# Designing a nanobody against a DUF1795 protein

The target is a DUF1795 domain-containing protein from Prevotellaceae.

Target sequence: MNPLSLSSINSNSPYEVKQRGDETFSFITDSSAEIFVSFEEDDILQSGLSYQFGISNPKGSKSPRDLKVRDTILSIVQEFFEKNQAGLLYICETGDGMQKMRNRLFKYWFSLYGKSDDYYFQPMTIYDEDENENFAALIIRYDNPKFSDIVKEFTTTINLLNSKPTAGE

Starting nanobody, numbered sequentially along the chain: EVQLVESGGGLVQPGGSLRLSCVGSGRGFSSYIVGWYRQAPGQEPEFLARILIDGGTIYADSVKGRFTISRDLAKSTVYLQMDYLKPEDTAVYYCNALSAALEDDAWGQGTQVTVSS

Here is the predicted structure of the unmutated complex.
């Protein structure tokens, strides 16, 4: 992953973002929750370069609808796309409290990226072994040379995860 | 599966115009997102324009105002109208069709555009 500029992130971010590792960032909210954001090179999609986007709150504290959290995360993701020509995968983790914030972020992503000339947003649903819904999404620039291959592979992969194996044919 | 054939390339003088065509064969061409790309020798492929299933259009900044993507679904054809052509537009032009719903995509073989005096 190409390095991100903290100065660029923090010029547009309501919370101060700190770097915790090469691909890991954090910020502290007004409610004293520490939110971690990570990018990890993806090995699920083989058709092009992609990263898995992770959000976590290891203390598990409640974070009601905090628009500063949203805008802070959006500033980090915007800088990611400025520095990296790659697909961004969001796969919901099974953590308490953070899953609701991630769902609000997905809905907001569609309204922003769906209105953008630059980005394609493809949300999908993954069903776990108990048939609970979990959310996944791909965010990718329309000008990515691998756009078609990455979008097709993402869709196929999620559909296979949701289906039973089929013998032959 | 969709198959694509590009046409309309050729030699044109600077300031001239060309219209490229991408003719699709196969089931449900109206269910595809269709894009135009170009590649000059020794360069990475460059995205130019895309037409979405609902008819919405997306353009790269490098070609906004000069290139226009359009389609004729009855003819299974997507067009790229290129105006005010420059020597820098010299490349092989490709179309791509994607349907995530059909898990299907295709690339054409390309058509050469040369802008030269």
């Amino acid at each position: 992953m190409n390095p991100l500029s903290l100065s660029s992130i923090n010029s547009n971010s309501p919370y101060e973002v700190k770097q915790r590792g090469d691909e890991t960032f954090s910020f502290i909210t007004d409610s004293s929750a520490e939110i971690f954001v990570s990018f990890e090179e993806d090995d699920i999609l083989q058709s092009g370069l992609s990263y898995q986007f992770g959000i976590s709150n290891p203390k598990g504290s409640k974070s009601p609808r905090d628009l500063k959290v949203r805008d802070t995360i959006l500033s980090i993701v915007q800088e990611f796309f400025e520095k990296n020509q790659a697909g961004l995968l969001y796969i919901c983790e099974t953590g308490d409290g953070m899953q609701k914030m991630r769902n609000r972020l997905f809905k907001y992503w569609f309204s922003l990226y769906g209105k953008s000339d630059d980005y394609y947003f493809q949300p999908m649903t993954i069903y776990d072994e108990d048939e609970n819904e979990n959310f996944a999404a791909l965010i990718i620039r329309y000008d990515n040379p691998k756009f078609s291959d990455i979008v097709k592979e993402f869709t196929t992969t999620i559909n296979l995860l949701n289906s039973k194996p089929t013998a032959g044919e | 599966e969709v198959q694509l054939v590009e046409s309309g390339g050729g030699l044109v003088q600077p300031g001239g115009s060309l219209r490229l065509s991408c003719v699709g064969s196969g089931r449900g061409f109206s269910s595809y997102i269709v894009g135009w790309y170009r590649q000059a020798p020794g360069q990475e492929p460059e995205f130019l324009a895309r037409i979405l299933i609902d008819g919405g259009t997306i353009y790269a900044d490098s070609v906004k105002g000069r290139f226009t993507i359009s389609r004729d679904l009855a003819k299974s054809t997507v067009y790229l109208q290129m105006d005010y052509l420059k020597p820098e537009d010299t490349a092989v032009y490709y179309c791509n069709a994607l349907s995530a719903a059909l898990e299907d995509d295709a690339w054409g073989q390309g058509t050469q555009v040369t802008v030269s005096s």

All structures and effects described here come from computation, not from experiment.

## 1. L52→D + I58→L

What happens when the binder's CDR2 takes L52→D + I58→L?

Prediction: The pair is expected to reduce affinity. It adds a negative charge and shifts a side-chain branch, but neither the starting design nor the variant can be placed reliably, so contacts offer no explanation.

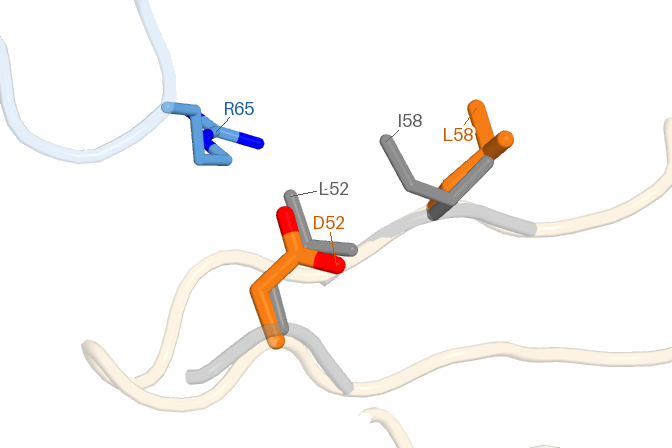
L52→D + I58→L near target R65, with the old binder overlaid on the new pose, old side chains gray, new ones orange and target residues blue. Each close-up shows one of several predicted models, with close polar atoms joined by dashes; only those that persist from model to model count as bonds in the text.

## 2. L52→Y

How does an aromatic ring, L52→Y, fare at the same CDR2 position?

Prediction: This change is likely to be harmful. The binding mode is uncertain with either residue, leaving the cause open. The starting design remains the parent sequence.

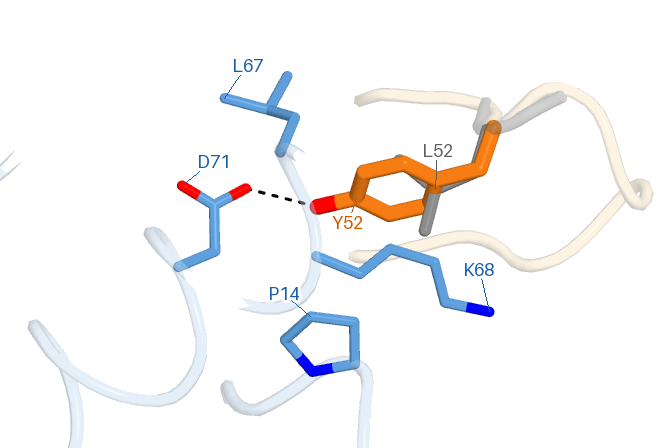
L52→Y with target P14, L67, K68 and D71, the old binder overlaid on the new pose.

## 3. R50→Y + E103→G

What follows from removing charges in CDR2 and CDR3 with R50→Y + E103→G?

Prediction: Affinity is expected to rise greatly, and both changes enter the parent sequence. A well-defined complex now appears. Binder Y50 rests against target F147, while G103 just grazes K152, T155 and T156 on a target helix. Aromatic packing may help, as may glycine's small size and flexibility, but their shares cannot be separated.

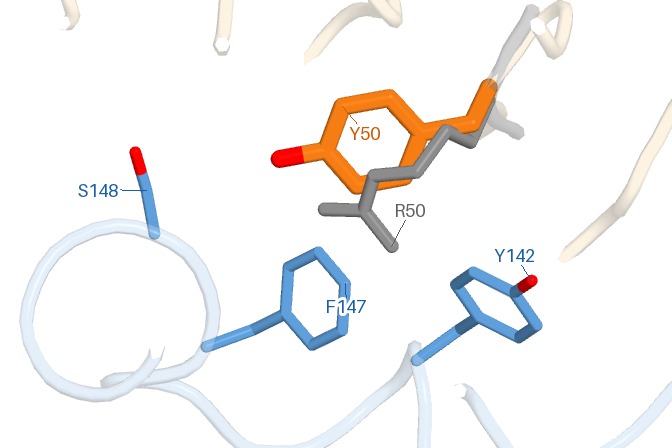
R50→Y with target Y142, F147 and S148.

## 4. I58→L + N96→F + G103→Q

What do CDR2's I58→L and CDR3's N96→F + G103→Q do together?

Prediction: They are expected to reduce affinity sharply. In the parent, binder I58 lies against target D117 and Y142, and binder N96 hydrogen-bonds to target S148. Phenylalanine cannot make that side-chain bond, a plausible cost, though the variant's placement is too uncertain to confirm it.

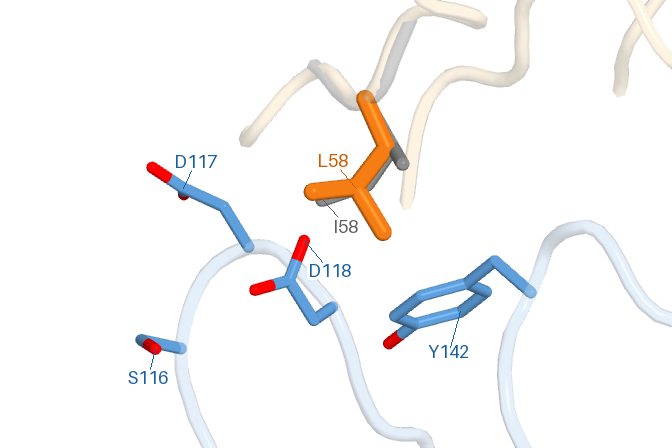
I58→L with target S116, D117, D118 and Y142, the variant overlaid on the earlier pose.

## 5. D105→L

What if CDR3 trades an acid for a hydrophobic residue, D105→L?

Prediction: The change should be helpful, and it is carried forward. Binder D105 had a hydrogen bond to target S148 and a salt bridge to K152, but sat near the negative D149. Leucine nestles against all three. Relief of repulsion and better packing seem to outweigh the lost polar bonds, even as binder F47 leaves target Y142 and binder L98 leaves target F147.

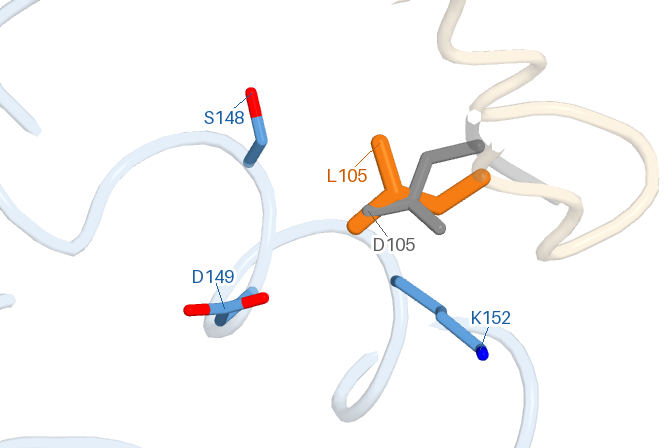
D105→L with target S148, D149 and K152.

## 6. N96→Q + G103→W + L105→H

How does CDR3 respond to N96→Q + G103→W + L105→H?

Prediction: The combination is predicted to be very harmful, and no dependable binding mode remains. The longer glutamine may miss the bond to target S148, tryptophan may crowd the helix, and histidine is a more polar substitute for the leucine beside target D149 and K152. Any could contribute.

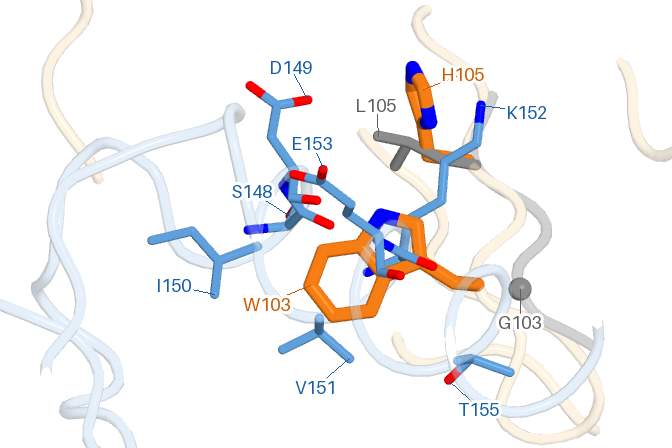
G103→W + L105→H along target S148 to T155, the variant overlaid on the earlier pose.

## 7. Y50→R + I58→Q

Does a more polar CDR2, through Y50→R + I58→Q, suit the target's loops?

Prediction: A large loss of affinity is expected. Binder R50 keeps tyrosine's contacts with target Y142 and F147 and adds a hydrogen bond to the Y142 backbone. Binder Q58 still touches Y142, but replaces isoleucine's packing on target D117 with a bond to its backbone. The contacts alone do not explain the decline; giving up hydrophobic surface at 58 is one possibility.

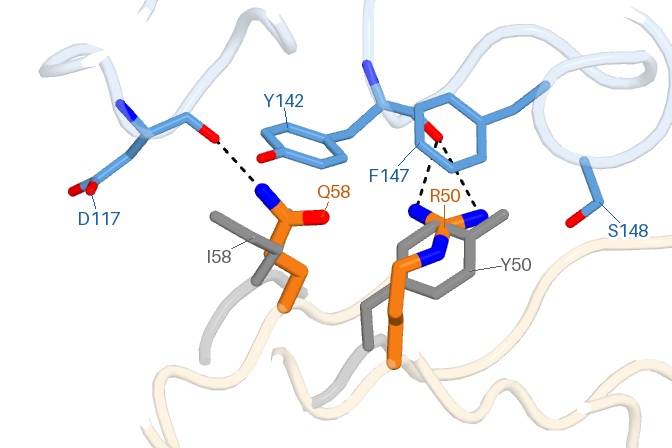
Y50→R + I58→Q with target D117, Y142, F147 and S148.

## 8. I33→T + L98→I + L105→V

What comes of CDR1's I33→T together with CDR3's L98→I + L105→V?

Prediction: This variant is expected to bind much more weakly, and its position becomes uncertain. In the parent, binder I33 meets Y120 on a target strand, while L98 and L105 cover the helix around target S148 and K152. Threonine and valine may offer too little nonpolar surface, though no single change can be blamed.

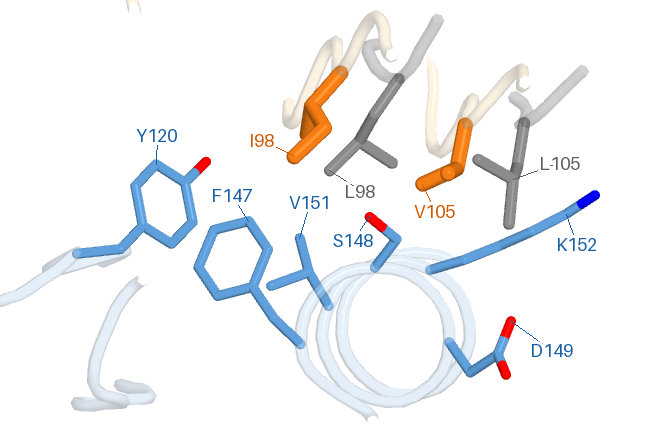
L98→I + L105→V with target Y120, F147, S148, D149, V151 and K152.

## 9. L98→F + A100→S

What is the effect of a ring and a hydroxyl in CDR3, L98→F + A100→S?

Prediction: The pair looks strongly harmful, leaving no reliable model of the complex. Binder L98 had fitted against target S148, V151 and K152, where a rigid ring may be too bulky. Binder A100 had touched target Y120 and bonded to T155 through its own backbone; serine makes that spot more polar.

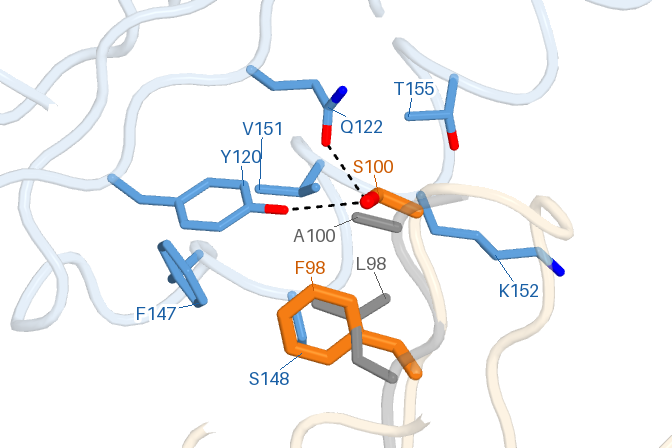
L98→F + A100→S with target Y120, Q122, V151, K152 and T155.

## 10. L98→M + G103→Q

How do longer, flexible CDR3 side chains, L98→M + G103→Q, perform?

Prediction: They are expected to reduce affinity. Binder M98 keeps target S148 and V151 but loses K152. Binder Q103 reaches further than glycine, hydrogen-bonding to target T156 and touching N159. Meanwhile, binder A100 loses target Y120, and its backbone bond to T155 gives way to simple packing. The new bond may come at the cost of how the loop sits.

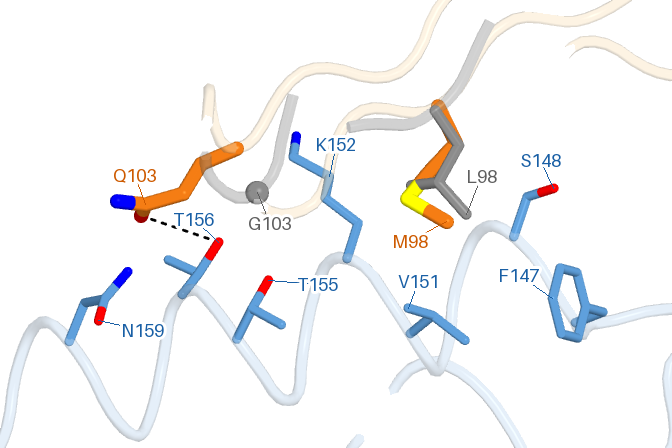
L98→M + G103→Q with target S148, V151, K152, T155, T156 and N159.

## 11. Y50→R + L52→R + L98→I

What results from CDR2's Y50→R + L52→R combined with CDR3's L98→I?

Prediction: The set is expected to enhance affinity, and all three changes join the parent sequence. Binder R50 again adds a bond to the target's Y142 backbone. Binder R52 keeps leucine's contact with Y142 and gains a salt bridge and a backbone hydrogen bond to target D117, although binder I58 loses touch with that residue.

Binder I98 retains leucine's helix contacts and adds target F147, which binder I33 now reaches too. Framework Y37 meets target P145 and bonds to its backbone. Y50→R and L98→I each appeared in a poorer variant, so context matters. Charge pairing with D117 is an appealing explanation, but it is not tested alone.

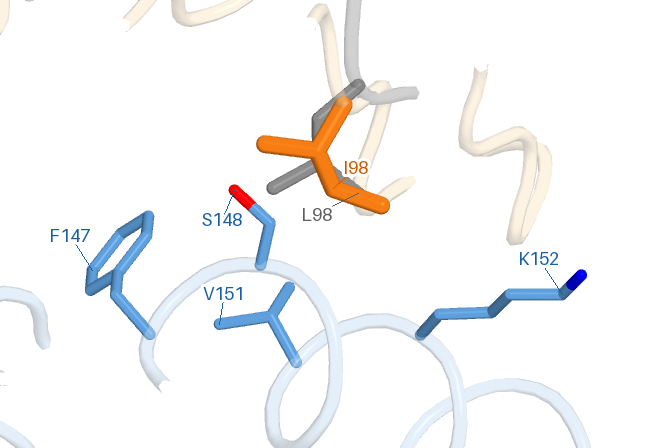
L98→I with target F147, S148, V151 and K152.

## 12. G103→L + L105→F

What does extra hydrophobic bulk in CDR3, G103→L + L105→F, bring?

Prediction: Affinity is expected to fall steeply. Binder L103 leans on target T155, but F105 keeps only K152, losing S148 and D149. Binder Y37 also parts from target P145, and binder A100 from target Y120, suggesting that the larger residues shift the whole interface.

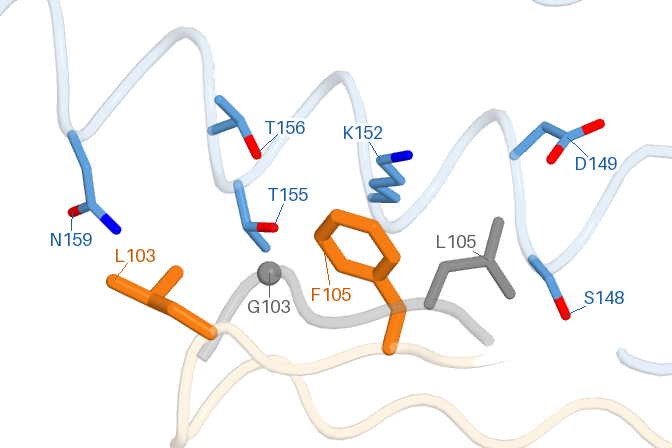
G103→L + L105→F with target S148, D149, K152, T155, T156 and N159.

## 13. R52→L + I58→K + G103→E

What if CDR2's positive charge moves and CDR3 regains an acid, with R52→L + I58→K + G103→E?

Prediction: This is predicted to be very harmful. Binder K58 takes over the bonds to target D117, L52 touches only target Y142, and E103 bonds to target N159. However, binder Y37 loses its bond to target P145, I98 loses target F147, and A100 loses target Y120. A salt bridge to D117 is apparently not enough when the surrounding fit loosens.

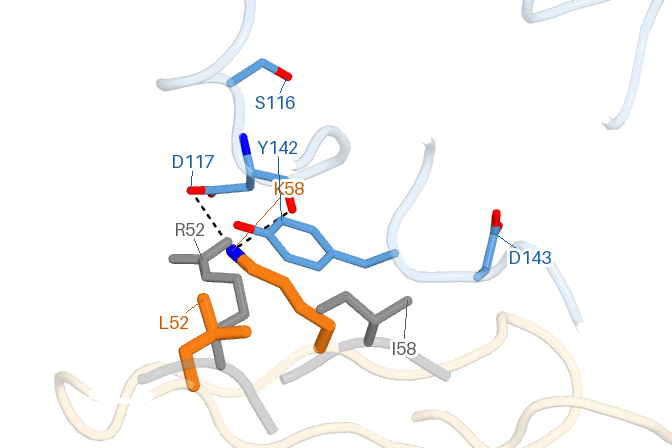
R52→L + I58→K with target S116, D117, Y142 and D143.

## 14. L105→Y

How does tyrosine compare with leucine in CDR3, in the single change L105→Y?

Prediction: Tyrosine is expected to reduce affinity. It stays against target S148 and K152 and hydrogen-bonds to D149. Yet binder I98 loses target F147, and binder A100 gives up target Y120 and its bond to T155, gaining Q122 instead. The ring probably displaces CDR3, costing more than its hydrogen bond returns.

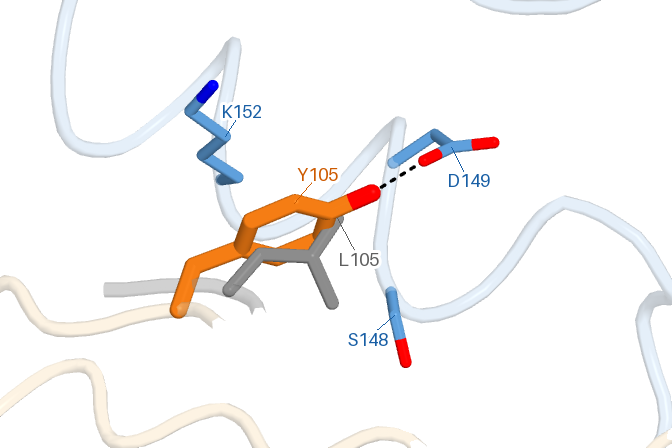
L105→Y with target S148, D149 and K152.

## 15. I33→L + R52→M + I98→F

What happens with a change in each CDR, I33→L + R52→M + I98→F?

Prediction: Much weaker binding is expected, with no trustworthy placement. Methionine cannot form arginine's salt bridge to target D117. The other changes reshape the binder isoleucines that both touch target F147, so charge and shape may each play a part.

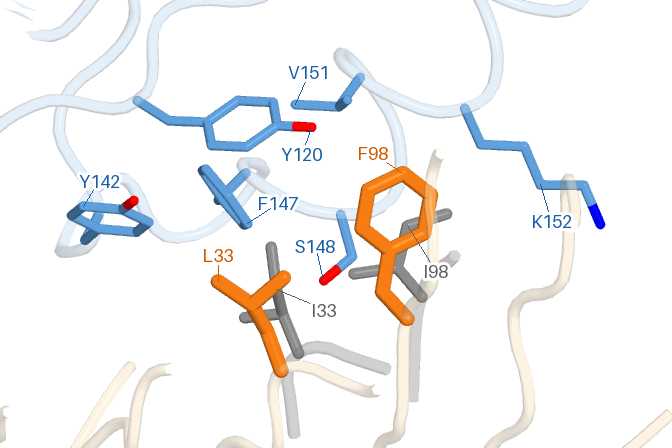
I33→L + I98→F with target Y120, Y142, F147, S148, V151 and K152.

## 16. I98→A + G103→P

How does CDR3 take a shorter side chain and a stiffer backbone, I98→A + G103→P?

Prediction: The pair should be strongly harmful, and the binding mode is no longer clear. Alanine probably cannot span target F147, S148, V151 and K152 as isoleucine does, while proline may forbid a loop shape that glycine allows.

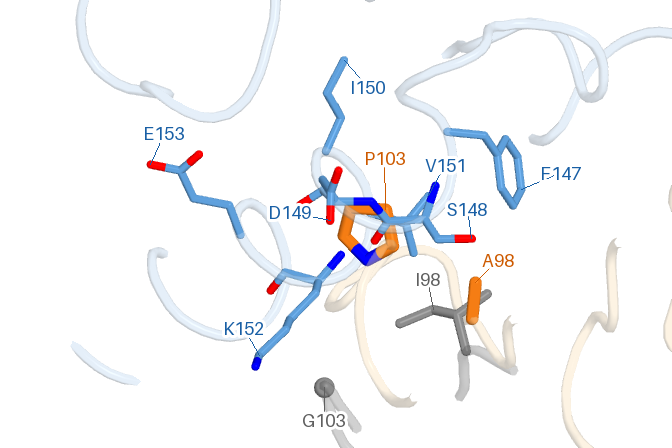
I98→A + G103→P along target F147 to E153, the variant overlaid on the earlier pose.

## 17. R50→K + R52→H

What if other basic residues stand in for the CDR2 arginines, R50→K + R52→H?

Prediction: A large drop in affinity is expected, and the complex becomes uncertain. The arginines had bonded to the backbones of target Y142 and D117. Lysine lacks their flat, multi-donor tip, and histidine is shorter and mostly neutral, so it is unlikely to preserve the D117 salt bridge.

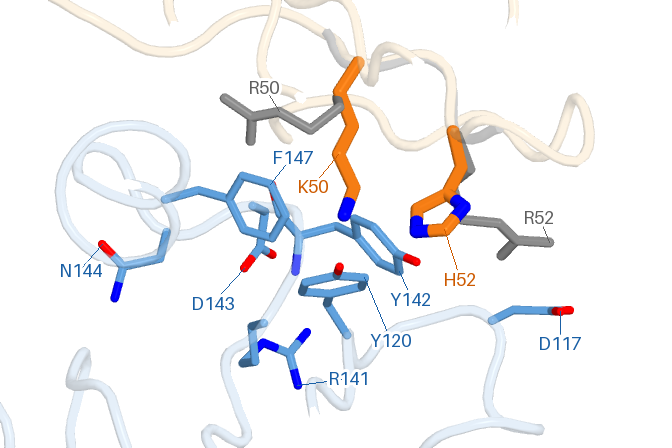
R50→K + R52→H with target D117, Y120, Y142, D143 and F147, the variant overlaid on the earlier pose.

## What this target wants

The best design is variant 11, which differs from the start by L52→R + L98→I + E103→G + D105→L. It is predicted to bind far better, with a well-defined interface.

Its sequence: EVQLVESGGGLVQPGGSLRLSCVGSGRGFSSYIVGWYRQAPGQEPEFLARIRIDGGTIYADSVKGRFTISRDLAKSTVYLQMDYLKPEDTAVYYCNAISAALGDLAWGQGTQVTVSS

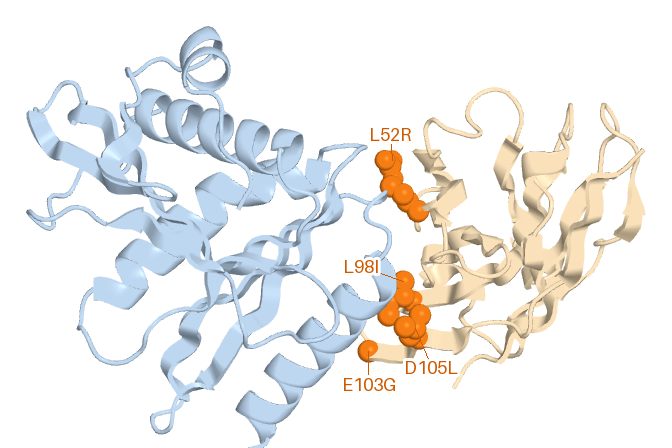
The whole final complex, with the target pale blue, the binder pale orange and side chains that differ from the start as orange spheres.

On the target's helix, the predictions favor medium-sized aliphatic side chains: binder I98 against F147 and V151, and L105 across S148, D149 and K152. Leucine's advantage over aspartate and tyrosine is the clearest lesson, since each was compared in isolation. Alongside, binder N96 bonds to target S148, I33 and A100 meet target Y120, and glycine at 103 leaves room near the helix.

At the target's loops, the favored arrangement has binder R52 paired with D117, R50 bonded to the Y142 backbone, and I58 against Y142 and D143. Framework Y37 and F47 meet target P145 and D143, respectively. Support for these residues comes from their contacts and from grouped changes.

The predictions argue against an acid or a ring at binder 105 and, less directly, against phenylalanine or alanine at 98, larger residues at 103 and polar ones at 58. They also discourage gaining a hydrogen bond at the expense of packing on target Y120 and F147.